# A nanobody against the molecular chaperone Tir

An asparagine in a loop of the target, the molecular chaperone Tir, met both CDR1 and CDR3 of the starting nanobody. Around it lay a largely helical site of hydrophobic and acidic side chains.

Target: MKTIKDFQDFLAAVRSETGIDAMTADEDGLMSVRVNDEFNLNLQFIEASGKILCFVETATLPQDAPASVYRELLAAALFGSETAGGYFALESKTGAVVYNYLFDSDRVEADVEQFVETLEKILQLCGMWAMRIEDLLKESEPEHQIEQVTTGRIYP

Starting nanobody: DVQLQESGGGSVQAGGSLTLSCTASGLIFGIYNTGWYRQAPGKERELIATIFSSGTTYYKDSVQGRFIITRDNTGDNTKSTVTLQMNRLKPEDTAVYYCNTKSFRGNTETWGQGTRVTVSS

Folding the sequences together gives this model.
């Protein structure tokens, strides 16, 4: 893909594969859809590099979130072991924890089914980490520490 | 659309076991996860176990090691059955249990009707 028009044409194939008619890009090459009333799935075409950036806001941390949350997120990124080839990043102003995954537009154009399967895996990963982050935040609350000793575990 | 039928609830004494079943029918292709939630009286509904289409599982710490979620493909090809084996039940496990399915294809989320589990001391 070289242009936003090429990306819009690609999304027609994605709409056919997913059955989600709302998967349409705007004039800036951004597609956003709400999935299962849980996540906004975003795809941004980057003309300069021919990449498609997928990003999903997974959680929002309070300003006083414990260091353990940040430690767990950083540990997950080691060698890509728990991030499925993408990465989590923090928007410092809002506390948003955002998952990011970069697609090569030429590769995904050749195999739309594999692209959709990768999006499904991204949503699974974001769902698992949203649950883990929520558990970590509850574990750190004083009143919650009296009622609960452990949190959920992620098993790949 | 997807329809869910839950079964296997009931009453049991502490230390006992129950098996819950969730059978999905209808447009079941593209379900990428199936989860069990529970809601105790006066509490919020909480996720306790998930099985993804990959077979990867997640358990809330309070049920880890006691509950086992599995997918059974021995049924009708038009149906998908997920089970929750609940062992060493405690009074704290008393709740209404709900099955939930999520599909990215078609952007569909479906809830079961709920099944009551009561664990007496």
């Amino acid at each position: 893909m070289k242009t936003i028009k090429d990306f819009q044409d690609f999304l027609a194939a994605v709409r056919s594969e997913t059955g989600i008619d709302a998967m349409t890009a705007d004039e800036d090459g951004l597609m956003s859809v709400r999935v299962n009333d849980e996540f906004n799935l975003n795809l941004q075409f980057i003309e300069a590099s021919g990449k498609i950036l997928c990003f999903v806001e997974t959680a929002t941390l309070p300003q006083d979130a414990p260091a353990s949350v940040y430690r767990e997120l950083l540990a997950a990124a080691l060698f890509g072991s728990e991030t499925a080839g993408g990465y989590f990043a923090l928007e410092s102003k809002t506390g948003a924890v955002v998952y990011n995954y970069l697609f090569d537009s030429d590769r995904v154009e050749a195999d739309v089914e594999q692209f959709v399967e990768t999006l499904e895996k991204i949503l699974q990963l974001c769902g698992m980490w949203a649950m883990r982050i929520e558990d970590l935040l509850k574990e750190s609350e004083p009143e919650h520490q009296i009622e609960q000793v452990t949190t959920g575990r992620i098993y790949p | 659309d997807v329809q869910l039928q839950e079964s296997g609830g009931g009453s049991v004494q502490a230390g006992g076991s129950l098996t819950l079943s969730c059978t999905a029918s209808g447009l079941i292709f593209g379900i990428y996860n199936t989860g069990w939630y529970r809601q105790a009286p006066g509490k919020e509904r909480e996720l306790i176990a998930t099985i993804f289409s990959s077979g990867t599982t997640y358990y809330k710490d309070s049920v880890q090691g006691r509950f086992i979620i599995t997918r059974d493909n021995t049924g009708d090809n038009t149906k998908s059955t997920v089970t929750l084996q609940m062992n060493r039940l405690k009074p704290e496990d008393t709740a209404v249990y709900y099955c939930n399915t999520k599909s990215f294809r078609g952007n569909t989320e479906t809830w079961g009707q709920g099944t009551r589990v009561t664990v007496s001391s």

Structures and outcomes were computed rather than measured, each effect resting on how a predicted interface was rated. Each variant was built on, and compared with, the reference, meaning the best design up to then. Replacements are always in the nanobody, numbered sequentially rather than by an antibody scheme.

## F104W

F104 in CDR3 sat in a pocket formed by Tir's T18, I20, M23, V35, L41, V116, L119, E120 and L123. With tryptophan, predicted affinity was far lower, and no reliable pose emerged. The larger ring probably fitted the pocket poorly.

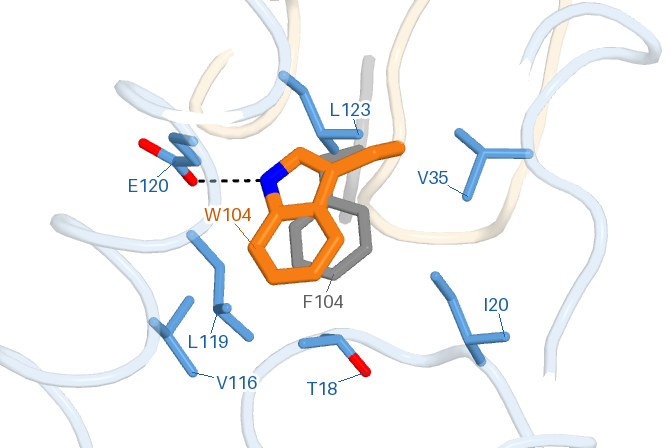
F104W near Tir's I20, V35 and L123, with the old side chain gray, the new one orange and target residues blue. The close-ups each come from a single predicted structure, whose polar contacts are dashed; some don't hold up in repeat predictions, and the text doesn't count them.

## K102R

K102 in CDR3 formed a salt bridge with Tir's E38. Arginine left predicted affinity about the same, so lysine stayed. R102 kept the bridge and packed against target N36 and E38. Elsewhere, hydrogen bonds appeared while the bridge from nanobody K60 to target D135 disappeared. Either positive side chain seemed adequate.

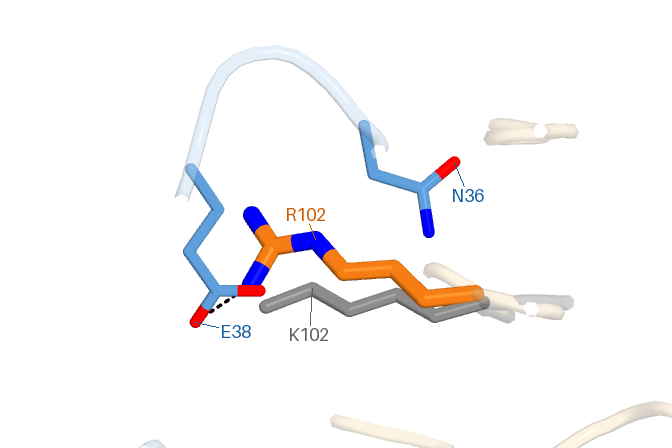
K102R beside Tir's N36 and E38.

## F52Y + G106S

F52 in CDR2 rested on Tir's Q124 and M128, while G106 in CDR3 made a backbone-to-backbone hydrogen bond with target T18. The variant scored far below the reference and had no dependable pose. A hydroxyl may have been unwelcome at position 52, but neither replacement was tested alone.

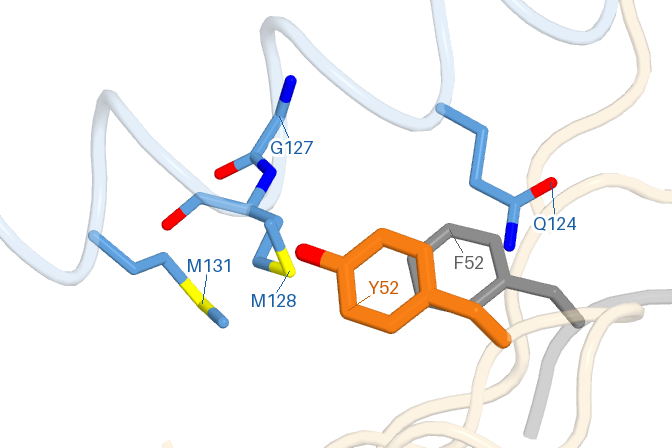
F52Y near Tir's Q124, G127, M128 and M131.

## Y58F + S103A

Y58 in CDR2 packed against Tir's M131 and hydrogen-bonded to its D135; S103 in CDR3 only grazed target N36. This pair was predicted to bind better and became the reference. F58 packed against M131 and D135, A103 made a backbone hydrogen bond to N36, and nanobody T50 and F52 also reached M131. Closer packing around that methionine may have helped, though the credit could not be divided.

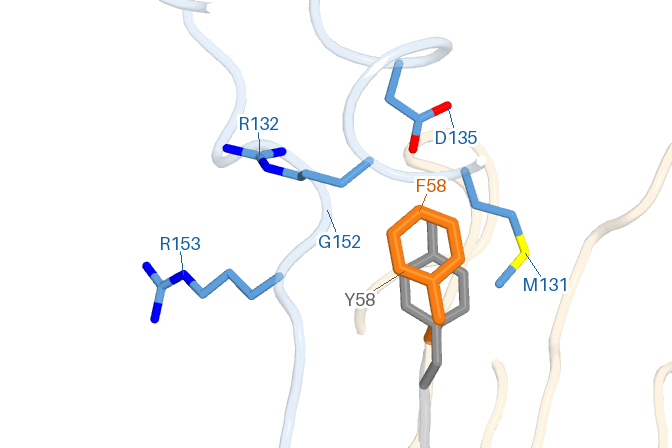
Y58F near Tir's M131, R132 and D135.

## F52T + N107K

F52 now covered Tir's Q124, G127, M128 and M131. N107 in CDR3 lay against target I20 and V35 and hydrogen-bonded to the backbone of R34 and N36. Predicted affinity decreased sharply, with no trustworthy pose. Lost aromatic packing, lost amide hydrogen bonds or both could have been responsible.

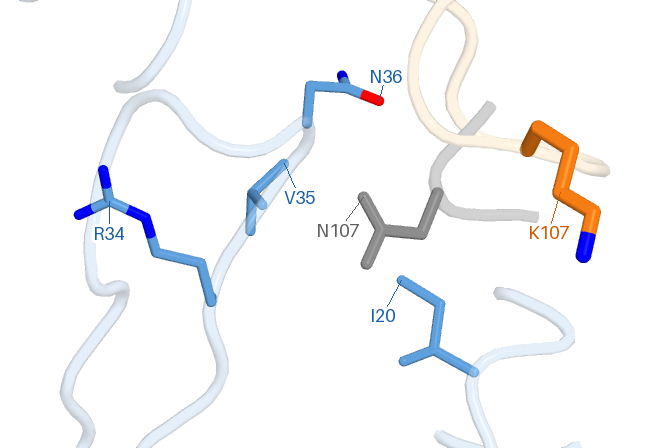
N107K, laid onto the earlier design's pose, near Tir's I20, R34, V35 and N36.

## T56Y + R105I

T56 in CDR2 touched Tir's M128. R105 in CDR3 bridged to target E17, E113 and E120 and hydrogen-bonded to the E17 backbone. The variant was predicted to bind much worse, and its placement was uncertain. Isoleucine cannot form salt bridges, a plausible cause, although the tyrosine may have contributed.

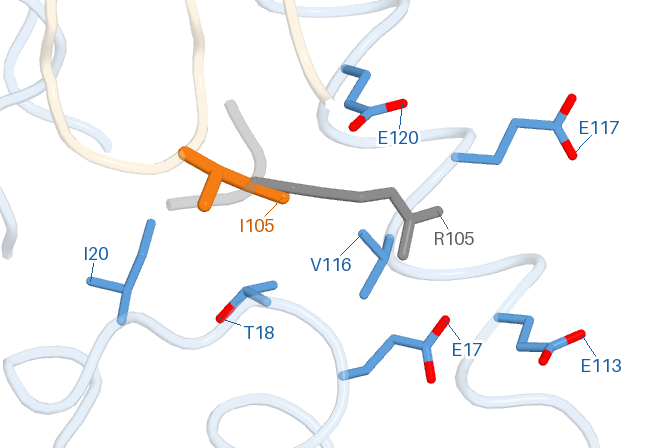
R105I near Tir's E17, E113 and E120.

## T108L

T108 in CDR3 hydrogen-bonded to Tir's N36 through its backbone. Leucine gave higher predicted affinity and was carried forward. The backbone bond persisted, and nanobody F58 gained packing on target M128. L108 itself added no contact, so the interface did not readily explain the gain.

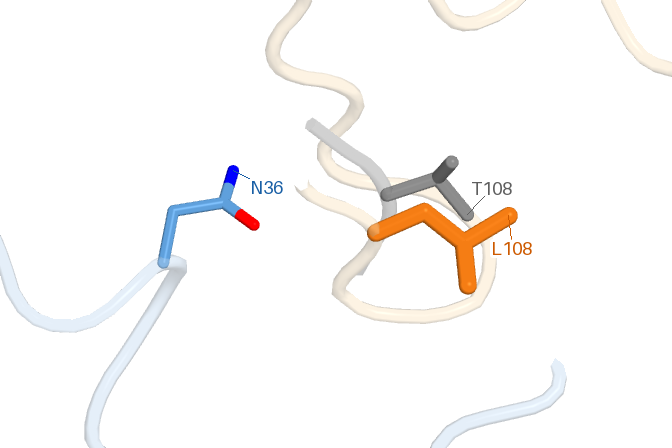
T108L beside Tir's N36.

## G30S + S54I

G30 in CDR1 brushed Tir's E120, and the backbone of S54 in CDR2 hydrogen-bonded to target Q124. Together the replacements scored well below the reference, without a credible pose. Either added bulk might have disturbed its loop.

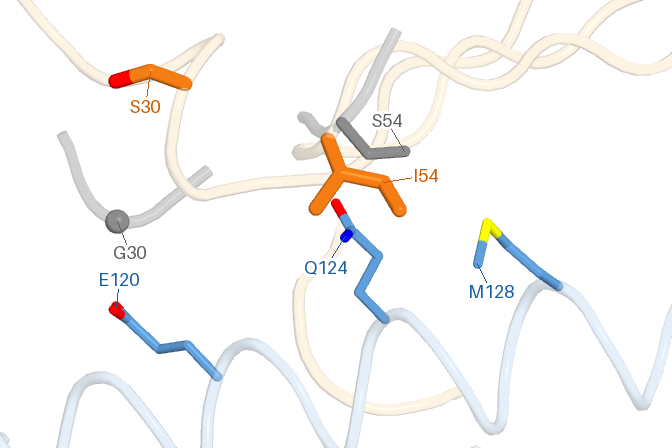
G30S + S54I, laid onto the earlier design's pose, near Tir's E120, Q124 and M128.

## S53Y

S53 in CDR2 hydrogen-bonded to Tir's Q124 through both backbone and side chain. Predicted affinity was much lower with tyrosine, and the complex could not be placed reliably. The ring was probably too large for such a close approach to the helix.

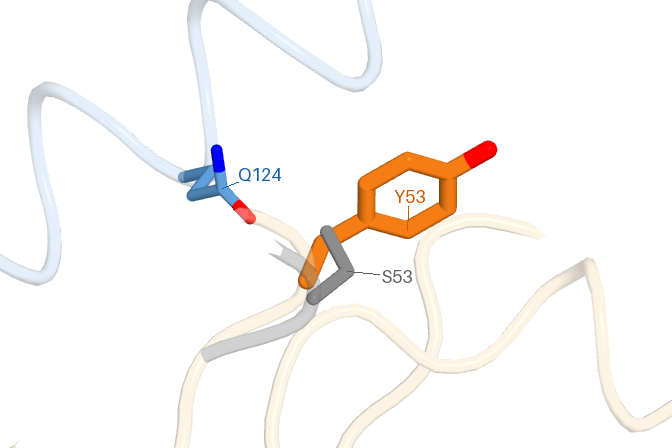
S53Y, laid onto the earlier design's pose, beside Tir's Q124.

## F58T

F58 lay across Tir's M128, M131 and R132. The threonine variant was predicted to bind far worse and lacked a convincing pose. Since tyrosine and phenylalanine had both packed here, the patch seemed to need a broad ring.

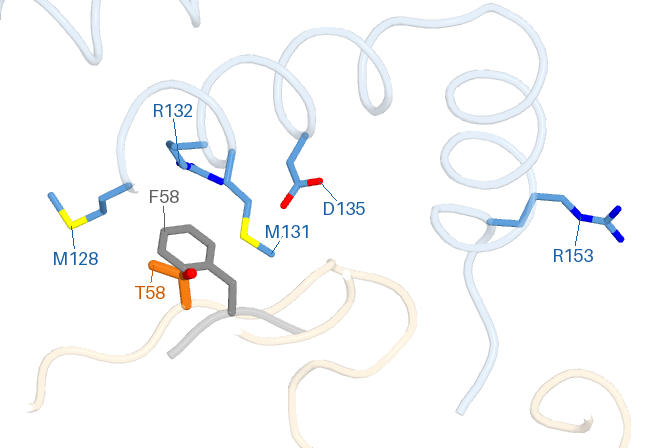
F58T near Tir's M128, M131 and R132.

## E109L

E109 in CDR3 made only slight contact with Tir's N36. Leucine brought a large decrease in predicted affinity and left the pose unresolved. So marginal a contact did not explain the result.

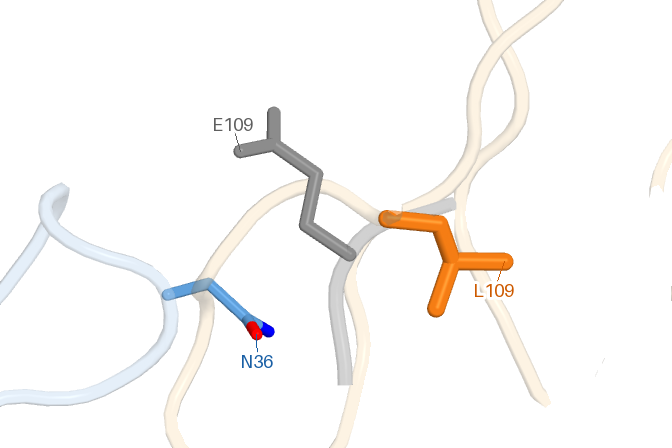
E109L, laid onto the earlier design's pose, beside Tir's N36.

## G106Y

G106 still shared its backbone hydrogen bond with Tir's T18. Predicted affinity increased with tyrosine, and this variant became the reference. Y106 kept the bond and packed against target G19, although nanobody R105 lost its bridge to E113 and its packing on E120. Glycine's exposed backbone plausibly offered the ring a flat resting place. Position 106 evidently did not require glycine.

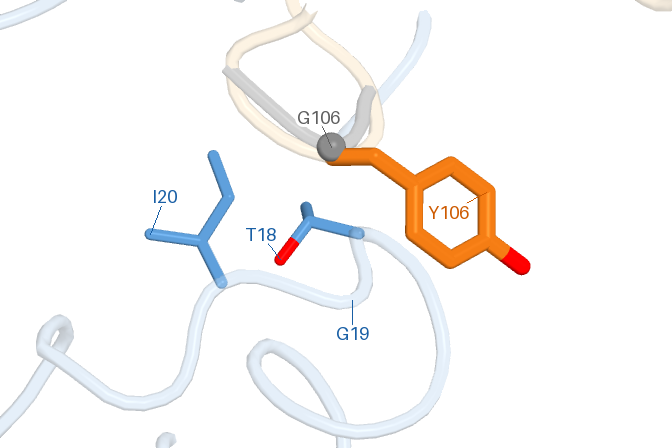
G106Y near Tir's T18, G19 and I20.

## F104Y

F104 still occupied the pocket lined by Tir's I20, V35, L41, L119 and L123. Tyrosine scored far below it, with no reliable pose. Burying a hydroxyl among hydrophobic side chains was the likely cost.

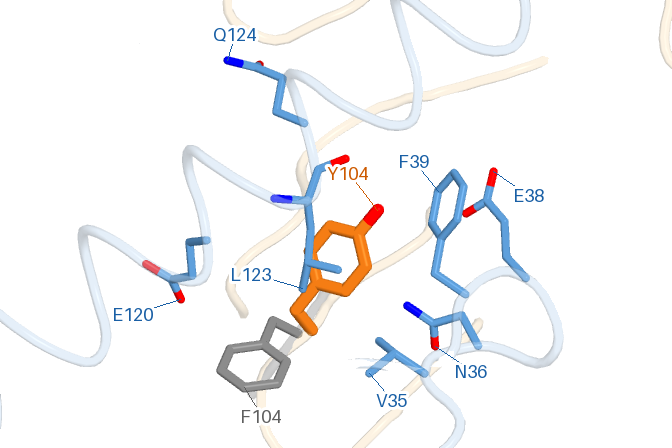
F104Y, laid onto the earlier design's pose, near Tir's V35, E120 and L123.

## G30I + F104W

G30 lightly touched Tir's E120, and F104 filled the hydrophobic pocket. Predicted affinity for the pair was far lower. I30 found no stable contact, while W104 reached the pocket but missed target V35 and L41. Nanobody Y32 lost its hydrogen bond to target N36, and S53 and S54 lost their backbone bonds to Q124. The larger ring may have shifted the nanobody, consistent with its poor result alone.

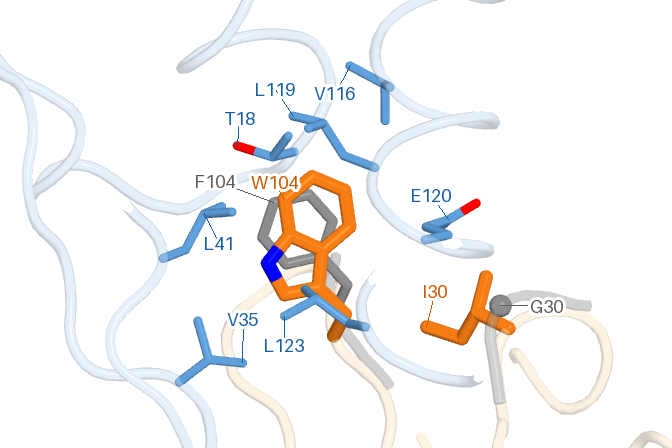
G30I + F104W, with Tir's V35, L41, L119 and L123.

## F29S + E109D

F29 in CDR1 had no steady contact with Tir, and E109 just reached target N36. The variant scored above the reference and replaced it. S29 grazed target E120, and D109 stayed at the fringe of N36. Nanobody I31 gained a backbone hydrogen bond to target E120 and packing on E120 and K121, while Y32 let go of N36, E38 and Q124. CDR1 apparently settled differently, though neither replacement was isolated.

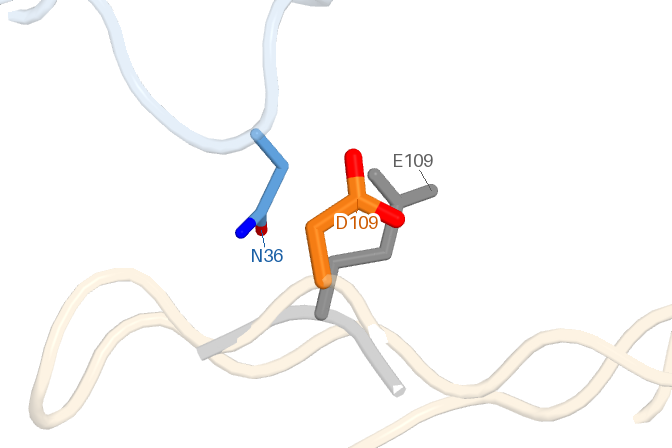
E109D beside Tir's N36.

## R105W

In this reference, R105 again bridged Tir's E17, E113 and E120. With tryptophan the nanobody was predicted to bind much worse, and no dependable pose was found. A bulky neutral ring presumably could not replace a positive charge among glutamates.

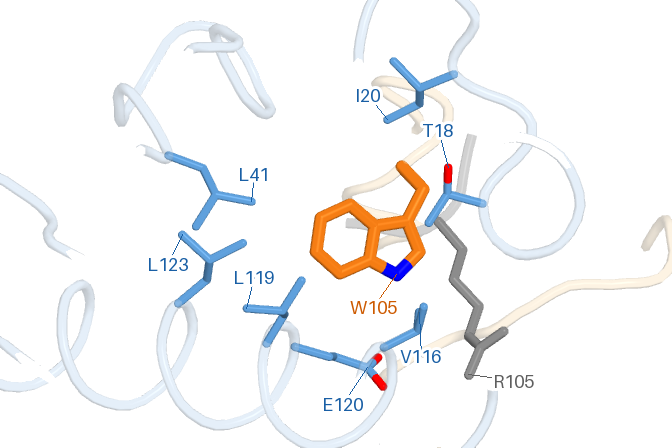
R105W near Tir's T18, V116 and E120.

## G30N

G30 remained at the edge of Tir's E120. Asparagine lowered predicted affinity, though less drastically than the earlier pairs involving this position. N30 packed against E120 and nanobody Y32 regained target N36 and E38, but I31 lost its hold on E120 and K121. Glycine may have permitted the more favorable CDR1 shape.

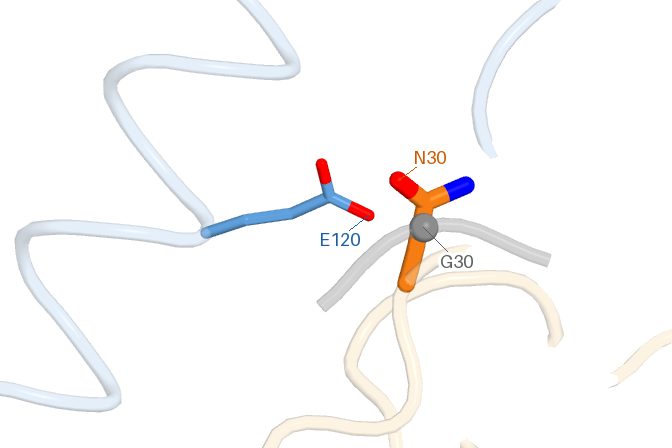
G30N beside Tir's E120.

## R105N

R105 tied CDR3 to Tir's E17, E113 and E120. Predicted affinity decreased steeply with asparagine, and the pose was uncertain. Polarity alone seemed insufficient: like isoleucine and tryptophan, asparagine lacks arginine's charge and long, flexible reach.

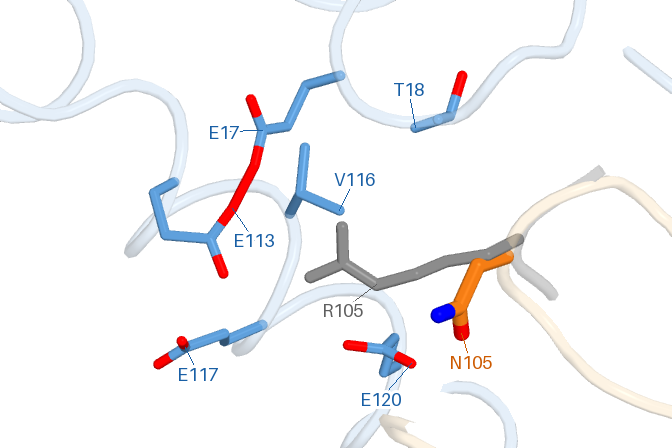
R105N, laid onto the earlier design's pose, near Tir's E17, E113 and E120.

## The resulting design

The best design carried F29S + Y58F + S103A + G106Y + T108L + E109D. It was predicted to bind far better than the start, with a confidently modelled interface.

Final nanobody: DVQLQESGGGSVQAGGSLTLSCTASGLISGIYNTGWYRQAPGKERELIATIFSSGTTFYKDSVQGRFIITRDNTGDNTKSTVTLQMNRLKPEDTAVYYCNTKAFRYNLDTWGQGTRVTVSS

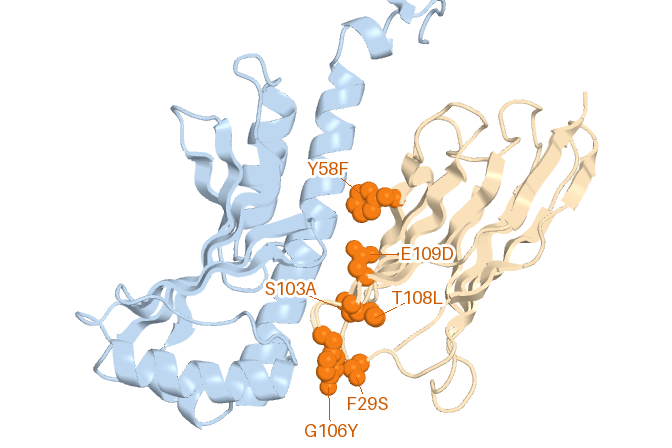
The final complex, with Tir pale blue, the nanobody pale orange and side chains that differ from the start as orange spheres.

## What Tir wants from a binder

The predictions favored a CDR3 anchored by phenylalanine at 104 in Tir's hydrophobic pocket and arginine at 105 among its glutamates. Nearby, they favored tyrosine at 106 against target G19 and leucine at 108, and accepted lysine or arginine at 102 beside target E38. Backbone hydrogen bonds to target T18 and N36, together with the amide of nanobody N107, held this loop in the model.

In CDR2, the favored design laid phenylalanines at 52 and 58 on Tir's M128 and M131, with small serines at 53 and 54 against its Q124. In CDR1, glycine at 30 accompanied I31's contact with target E120 and K121. The evidence for 52, 54 and 107 came only from paired replacements and was less certain.

The predictions argued against a larger or hydroxylated ring at 104, a neutral residue at 105, loss of the ring at 58, bulk at 53, a side chain at 30, and leucine in place of an acid at 109.